Designing against the N-terminal edge of a bacterial pyrophosphokinase

The methionine that begins the target chain is the landmark of this site: a flexible, greasy side chain in a loop, with charged residues close by. The target was 2-amino-4-hydroxy-6-hydroxymethyldihydropteridine pyrophosphokinase from Bacteria, an enzyme of folate synthesis. Every structure and every binding effect described here was computed; none of these proteins was made or tested in a laboratory.

Target sequence: MCRVFIGLGGNLGEPLARFLEVRQAFADHPQITVVASSPLYRTAPVGGPAGQPDYLNAVLELATRLPPLELLEYCLELERRGGRRREVRWGARTIDIDLLLVDNLICSTSRLTLPHPHLHERSFVLQPLADLAADLIHPRSGRMVSEILTSLPRAAGDIQLQGAW

The binder was a 66-residue helical minibinder.

Starting binder sequence: SIVEAGARLGVPPDYMLAVLKRGRRAMQRFVEANYGGEERRRREAAVRRFFERLARAVVDEDRRSQ

In silico complex, binder last:
Amino acid sequence: MCRVFIGLGGNLGEPLARFLEVRQAFADHPQITVVASSPLYRTAPVGGPAGQPDYLNAVLELATRLPPLELLEYCLELERRGGRRREVRWGARTIDIDLLLVDNLICSTSRLTLPHPHLHERSFVLQPLADLAADLIHPRSGRMVSEILTSLPRAAGDIQLQGAW
Amino acid sequence: SIVEAGARLGVPPDYMLAVLKRGRRAMQRFVEANYGGEERRRREAAVRRFFERLARAVVDEDRRSQ
Repeated sequence: MCRVFIGLGGNLGEPLARFLEVRQAFADHPQITVVASSPLYRTAPVGGPAGQPDYLNAVLELATRLPPLELLEYCLELERRGGRRREVRWGARTIDIDLLLVDNLICSTSRLTLPHPHLHERSFVLQPLADLAADLIHPRSGRMVSEILTSLPRAAGDIQLQGAW
Repeated sequence: SIVEAGARLGVPPDYMLAVLKRGRRAMQRFVEANYGGEERRRREAAVRRFFERLARAVVDEDRRSQ
């Protein structure tokens, strides 16, 4: 059974409602089990047009026997379900669902990159990931998630703990 | 614990997880039928957290045995 981490992100529409739907969809899948949910985190947008909503982020821990590519395809399907309810113009989505880690797999194909290529750069993903698995080793760098998180510069847009969901 | 007992009896982890999914859905339906508003939301969250802990225990036991 593989240990999987999924990143959730969004700032358009009702991001919490989208997160709840996605978590329920994973929980209802016959081959996927939700093992844990991180707290929600909120980040004010930095740059761009004034009046943008805050970003929400969370991480889910899953257990599954699905092949990583099939799991990725399901994640992409769930993202499309979020977009189908509204016609969203070019490049905008109501939810991002990122496959962050599948055990310690390293994969670099045209269709799948594991670990997620930007995981080590994103405090708003590393913080909720650390809440679930601070001692988890990033398979490319060999560093703990907590070490990577503390090594990043403090972001100007503070990451705010929102609580359970 | 029921999870440890299942492991000792050789109950497969996938079977245990399927049982936990059915139990979680049944408890969610009970909460939905018997509570409303903020109380329903609070109890749904409690059910979810309870079954996530059980599922984690099943997964951890399976990985320890390998």

Binder helices 2 and 3 faced the target. Helix 2 ran past the target's Met1, Arg65 and the stretch from Ala27 to Ile32, while helix 3 lay along the strand from Val34 to Ser37, with the target's Arg23 toward one end and Ala63 toward the other. Each mutant below was built on the current lead, the best design up to that point, and at first that was the starting binder.

The first mutant carried Leu17Lys. Leu17, on binder helix 2, packed against the target's Met1. The mutation was predicted to destabilize the complex, and by a wide margin, so the lead did not change. Lys17 could not be placed with any confidence. A likely reason is that a charged side chain is a poor partner for the greasy Met1.

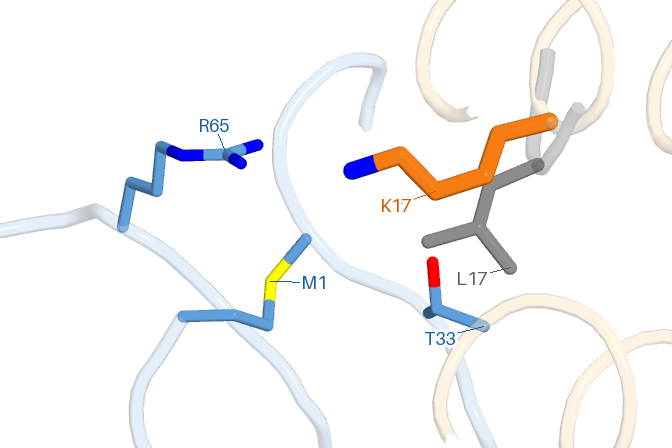
Leu17Lys, with the old side chain in gray, the new one in orange and the target's Met1, Thr33 and Arg65 in blue. These views use one predicted model apiece and draw its polar contacts as dashes; the text goes by what most predictions agree on, which may be fewer bonds.

The next mutant combined Leu17Val + Arg63Phe. Leu17 still packed on Met1, and Arg63, on helix 3, hydrogen-bonded to the backbone of Met1 and formed a salt bridge with the target's Asp103. The predicted effect was negative, and the lead stood. Val17 now leaned on the target's Thr33, Phe63 held no lasting contact, and the binder's Asp62 gained a hydrogen bond to the Met1 backbone. Phenylalanine cannot replace the charge of arginine, which may have contributed, but the pair cannot be separated.

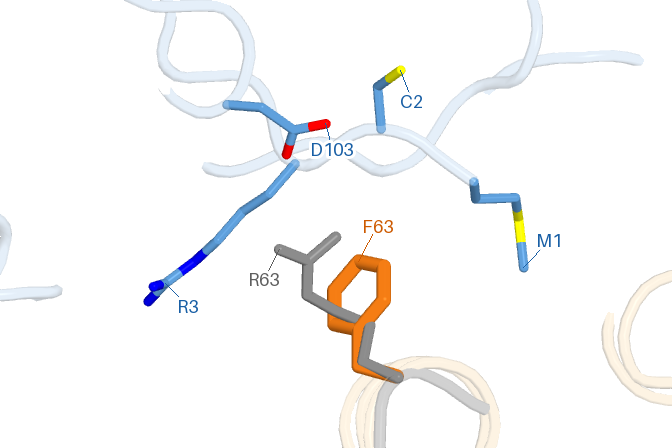
Arg63Phe beside the target's Met1, Cys2, Arg3 and Asp103.

Leu17Thr + Gln28Tyr came next. Leu17 covered Met1 as before, and Gln28, further along helix 2, made only slight contact with the target's Gln24. The double mutant was predicted to destabilize the complex strongly, and it was dropped. Neither new side chain settled into a reliable position. Threonine is smaller and more polar than leucine, which may have weakened the contact with Met1, though the share of each mutation is unknown.

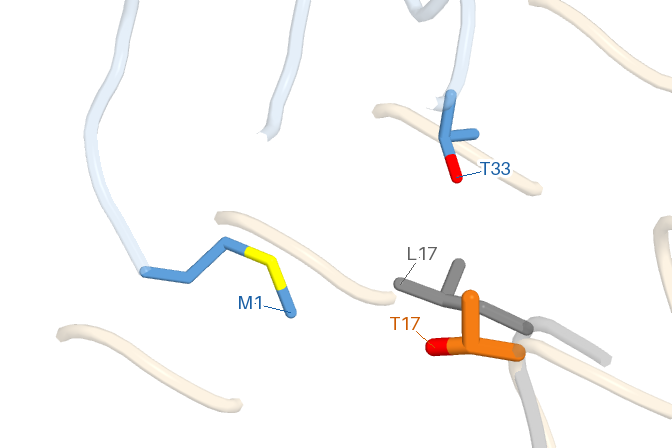
Leu17Thr, laid onto the earlier design's pose, near the target's Met1 and Thr33.

Asp14Ser was tried alone. Asp14, on helix 2, packed against the target's Arg65 and paired with it in a salt bridge. The predicted effect was negative, and the current lead was kept. Ser14 only grazed Met1 and Arg65. Serine is polar but uncharged, so the loss of the salt bridge is the probable cause.

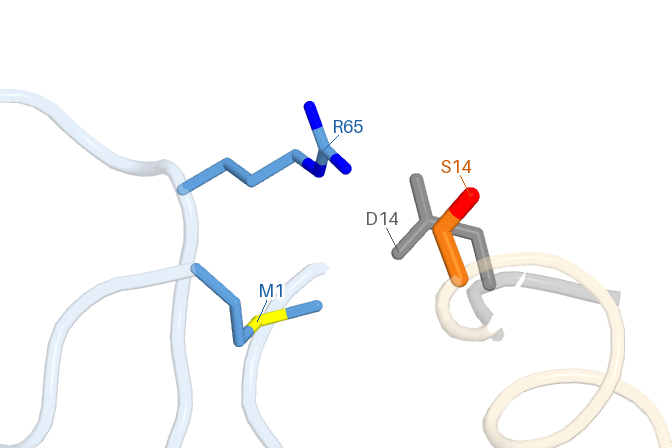
Asp14Ser beside the target's Met1 and Arg65.

The following mutant paired Arg24Val + Arg56Gln. Arg24, on helix 2, packed on the target's Ala27, hydrogen-bonded to its backbone and formed a salt bridge with Asp28. Arg56, on helix 3, packed on Val35 and bridged to Glu61, although the target's like-charged Arg3 was near. The pair was predicted to destabilize the complex, and the lead held. Val24 had no stable contact, while Gln56 kept only its packing on Val35. Binder residues Leu17 and Phe51 both moved onto Thr33, and Arg63 exchanged its salt bridge with Asp103 for a place near Arg3. Losing two salt bridges at once probably outweighed the new packing.

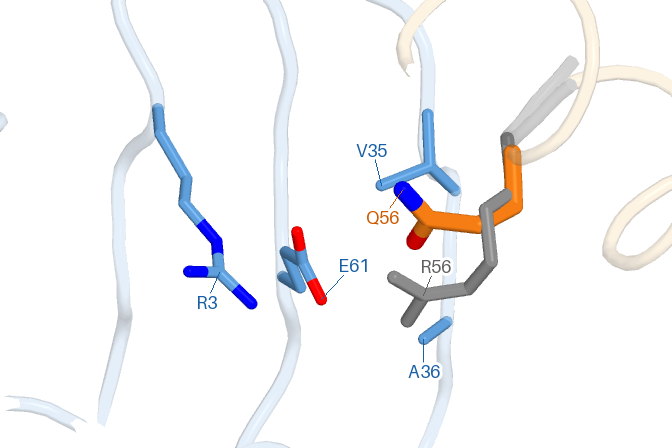
Arg56Gln among the target's Arg3, Val35, Ala36 and Glu61.

Arg48Lys tested a position on helix 3 where Arg48 packed on the target's Arg23, positive charge against positive charge. The mutation was predicted to destabilize the complex by a large amount, and Arg48 stayed. Lys48 still packed on Arg23 and was still like-charged, so the listed contacts do not explain the size of the drop.

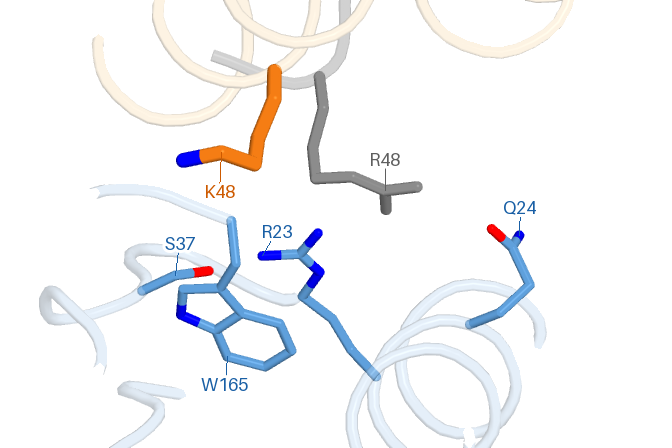
Arg48Lys near the target's Arg23, Gln24, Ser37 and Trp165.

Asp14Pro returned to the residue that packed on and paired with Arg65. The predicted effect was again negative, and the lead was unchanged. Pro14 still packed on Arg65 but had no charge to offer it. As with serine, the missing salt bridge is the simplest explanation.

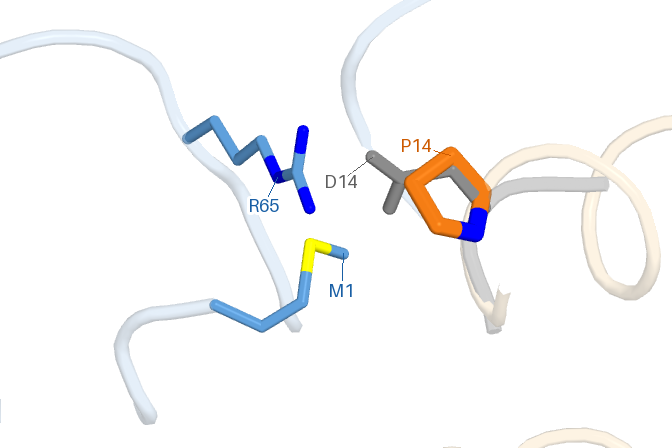
Asp14Pro beside the target's Met1 and Arg65.

Arg48Gln came back to the residue packed against the target's Arg23. This mutation was predicted to stabilize the complex, and the mutant became the current lead. Gln48 kept the packing on Arg23 without the like charge, while Asp14 lost its packing on Arg65. Relief of repulsion is a reasonable inference, since glutamine is polar but neutral.

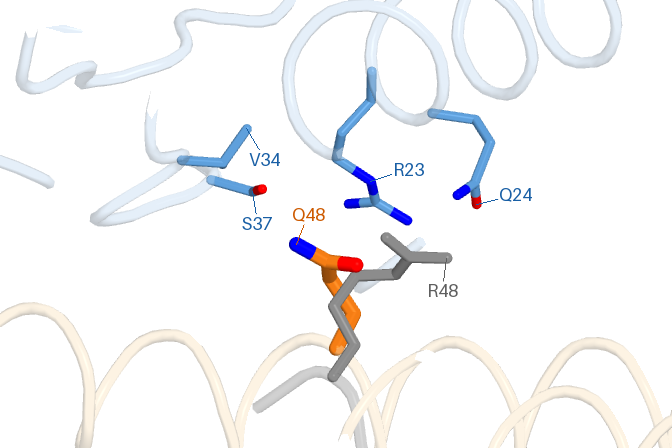
Arg48Gln near the target's Arg23, Gln24, Val34 and Ser37.

On this new lead, with Gln48 in place, the next mutant carried Arg41Lys + Arg56Ser. Arg41, on helix 3, made only a glancing contact with the target's Leu16; Arg56 packed on Val35 and bridged to Glu61, with Arg3 nearby. The double mutant was predicted to destabilize the complex, and the lead was retained. Lys41 held no stable contact, Ser56 just reached Val35, and the binder's Val59 lost its packing on Ala63. Serine is short and uncharged, so the lost contacts of Arg56 may account for much of this, though the pair was not separated.

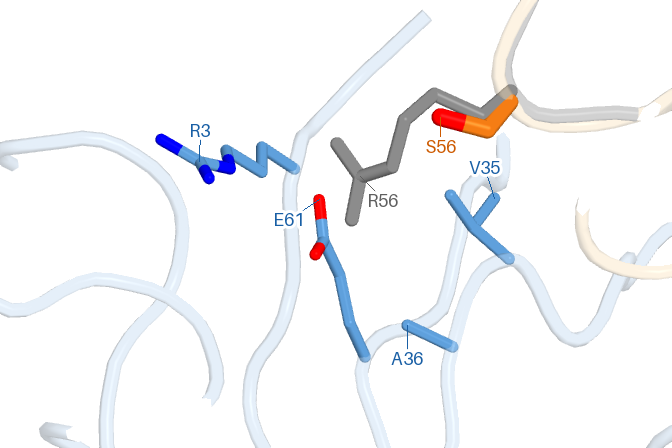
Arg56Ser among the target's Arg3, Val35, Ala36 and Glu61.

Asp14Pro + Glu52Lys followed. Asp14 held its salt bridge with Arg65. Glu52, on helix 3, packed along Val34, Val35, Ala36 and Ser37, and hydrogen-bonded to both the side chain and the backbone of Ser37. The pair was predicted to destabilize the complex severely, and it was set aside. Neither new residue had a trustworthy position. Asp14Pro alone had cost less, though on an earlier lead, which hints that reversing the charge at 52 did harm of its own.

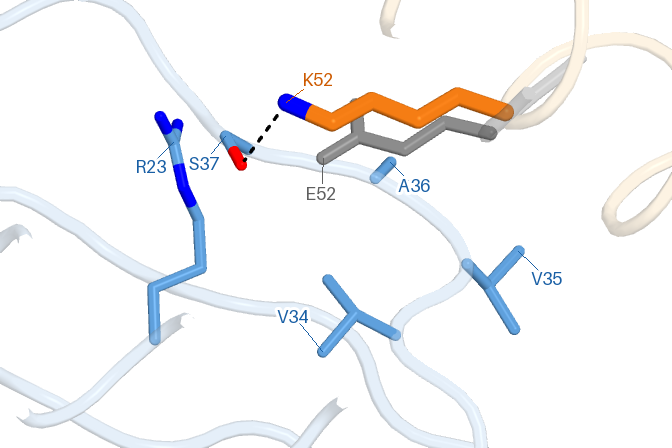
Glu52Lys near the target's Arg23, Val34, Val35, Ala36 and Ser37.

Leu17Met + Arg24Lys was a conservative pair. Leu17 packed on Met1, and Arg24 contacted Ala27 and bridged to Asp28. The predicted effect was nonetheless negative, and the lead survived. Met17 packed on both Met1 and Thr33, but Lys24 only brushed Ala27. Elsewhere, Glu52 lost its packing on Val34 and Val59 its packing on Ala63. Since position 17 kept its greasy contact, the weakened position 24 is the likelier culprit, but that was not isolated.

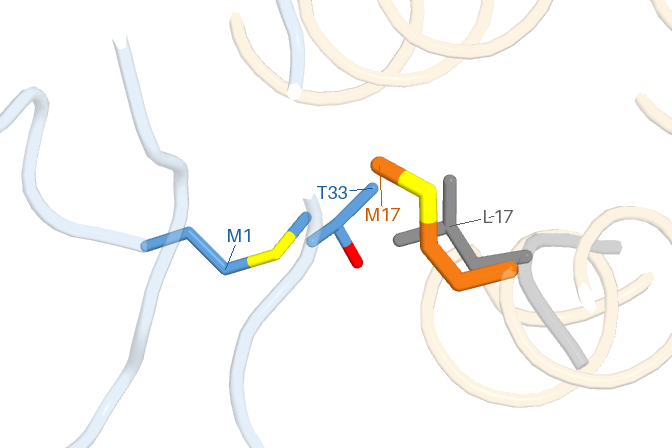
Leu17Met beside the target's Met1 and Thr33.

Arg25Lys changed a helix 2 residue that hydrogen-bonded to the backbone of the target's Asp28 and formed a salt bridge with its side chain. The predicted effect was close to neutral, and the lead kept Arg25. Lys25 packed on Asp28. Either residue brings a positive charge to this acidic partner, which may be why the exchange mattered so little.

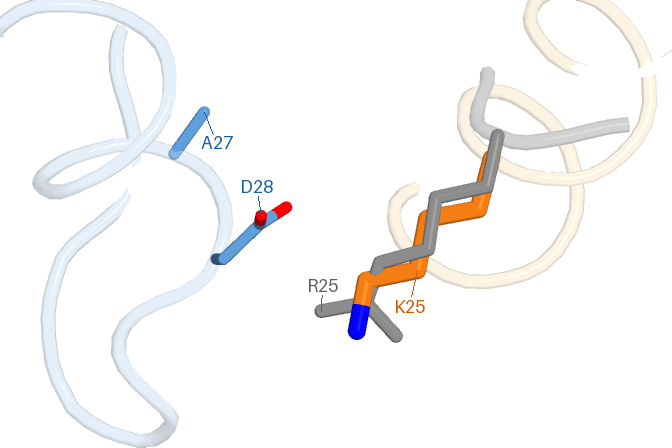
Arg25Lys beside the target's Ala27 and Asp28.

Lys21Leu removed a charged group from the middle of helix 2. The side chain of Lys21 hydrogen-bonded to the backbone of three target residues, Ala27, His29 and Ile32. The mutation was predicted to destabilize the complex drastically, and Lys21 remained. Leu21 had no dependable position. Leucine has bulk but cannot hydrogen-bond through its side chain, which probably left those backbone groups without a partner.

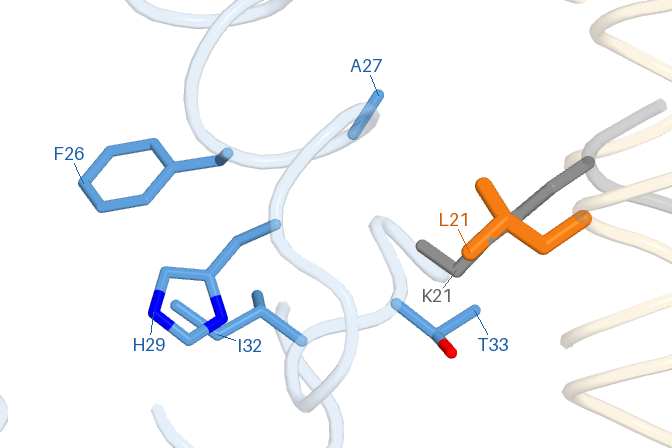
Lys21Leu among the target's Phe26, Ala27, His29, Ile32 and Thr33.

Arg63Leu was tested next. In the current lead, Arg63 no longer had its earlier contacts with Met1 and Asp103 and simply sat near the like-charged Arg3. The mutation was predicted to make practically no difference, and the lead was not replaced. Leu63 touched Met1 lightly. With little favorable contact to lose, the change could plausibly be tolerated.

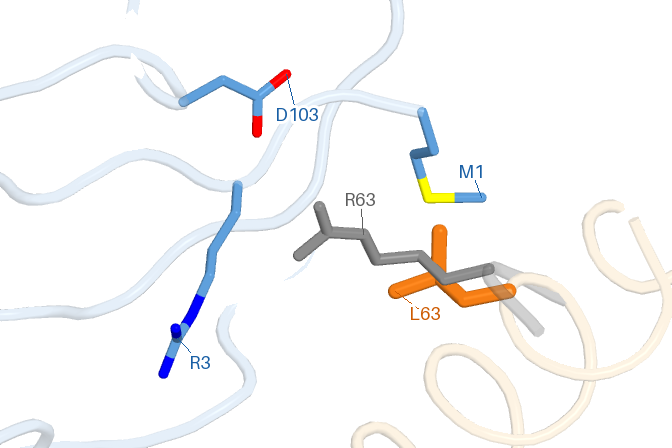
Arg63Leu near the target's Met1, Arg3 and Asp103.

Asp62Arg reversed the charge of the neighboring residue, which lay within slight contact of Met1 and Arg65. It was predicted to destabilize the complex by a wide margin, and the lead was unaffected. Arg62 had no reliable position. Two arginines facing each other would be expected to repel, and that is the likely problem.

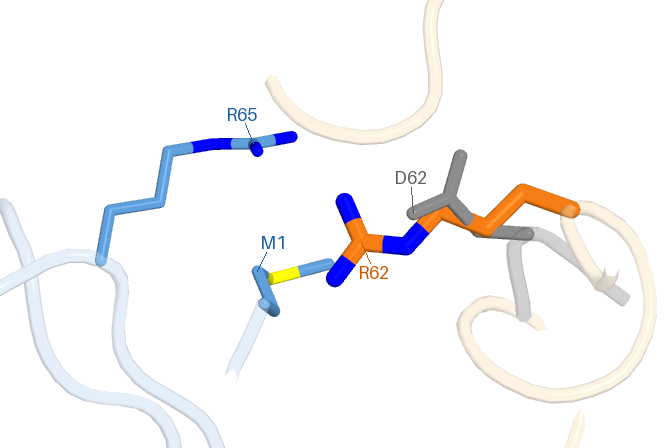
Asp62Arg, laid onto the earlier design's pose, near the target's Met1 and Arg65.

Arg41Trp + Arg56His then altered the residue grazing Leu16 and the one bridging to Glu61 and packing on Val35. The pair was predicted to destabilize the complex greatly, and both arginines stayed. Neither Trp41 nor His56 could be placed confidently. Histidine is shorter than arginine and often neutral, so it may have served Glu61 poorly, but tryptophan's share is unknown.

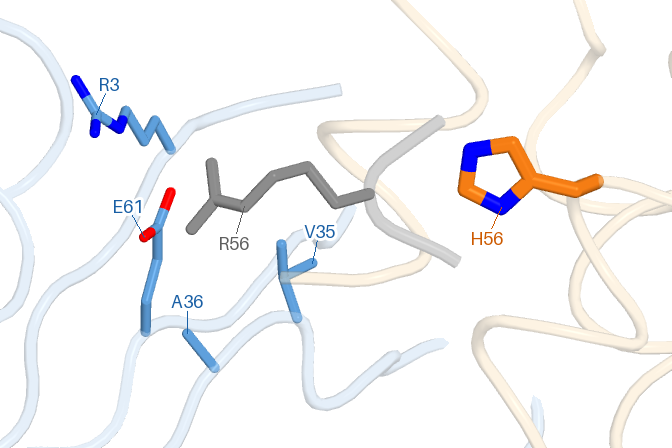
Arg56His, laid onto the earlier design's pose, among the target's Arg3, Val35, Ala36 and Glu61.

Lys21Asn put a polar but shorter and uncharged residue where Lys21 bonded to the backbone of Ala27, His29 and Ile32. The predicted effect was strongly negative, and the lead stood. Asn21 had no settled position. Polarity alone was evidently not enough in the model; the shorter reach is a probable reason.

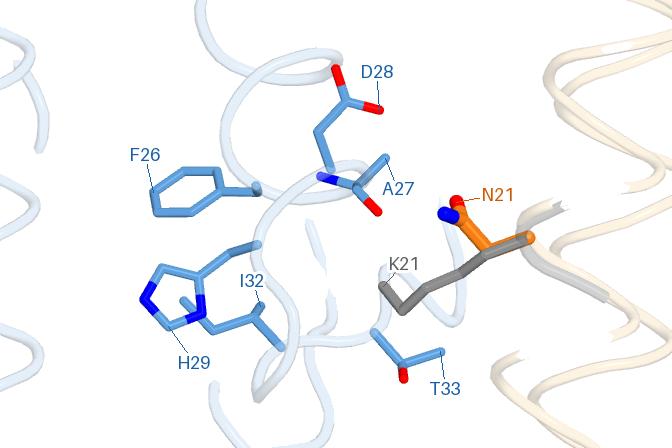
Lys21Asn, laid onto the earlier design's pose, among the target's Phe26, Ala27, Asp28, His29, Ile32 and Thr33.

Ile2Leu + Gly23Leu changed two residues, on helices 1 and 2, that had no stable contact with the target. The double mutant was predicted to stabilize the complex, and it became the current lead. Neither leucine touched the target, though Asp62 gained a salt bridge with Arg65. The contacts do not show how the mutations led to this. Leucine favors helices more than glycine does, so a steadier binder is possible, but neither mutation can be credited alone.

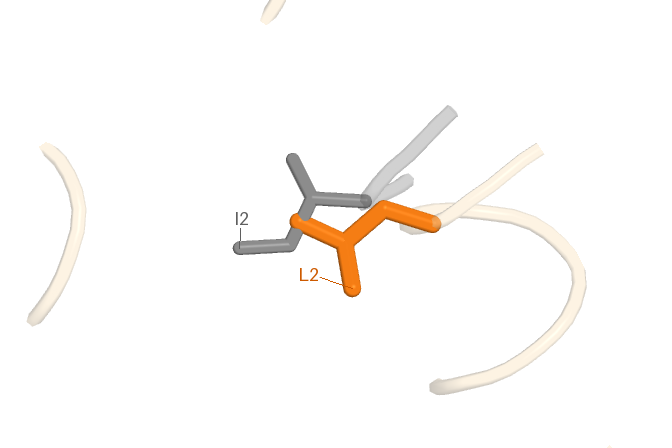
Ile2Leu, with no target residue close enough to be drawn.

The best design overall was therefore the starting binder with Ile2Leu + Gly23Leu + Arg48Gln, predicted to bind far better than the original.

Best binder sequence: SLVEAGARLGVPPDYMLAVLKRLRRAMQRFVEANYGGEERRRREAAVQRFFERLARAVVDEDRRSQ

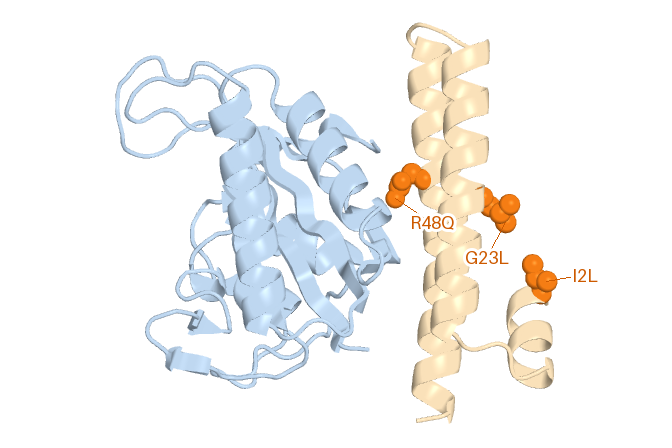
The whole complex, with the target in pale blue, the binder in pale orange and the side chains that differ from the start as orange spheres.

What did this target want from a binder? The predictions favored a long, positively charged lysine at 21, reaching the backbone of Ala27, His29 and Ile32; both a greasy and a short polar substitute failed badly. They favored acids facing Arg65: Asp14, where neutral residues did worse, and Asp62, where a positive charge did much worse. At 17 they favored leucine over Met1, and lysine was clearly poor; valine, threonine and methionine fared badly only in company, so their own effects remain open.

Next to Arg23, position 48 favored neutral, polar glutamine over arginine or lysine. Glu52 along the strand, Arg24 near Asp28 and Arg56 near Glu61 appeared worth keeping, though their replacements were tested only in pairs. Position 25 accepted either arginine or lysine, and position 63 tolerated leucine. The predictions advise against placing positive charge near Arg23 or Arg65, and against giving up the charged partners of Asp28 and Glu61. They also suggest that residues away from the interface deserve attention, even when the contacts cannot say why.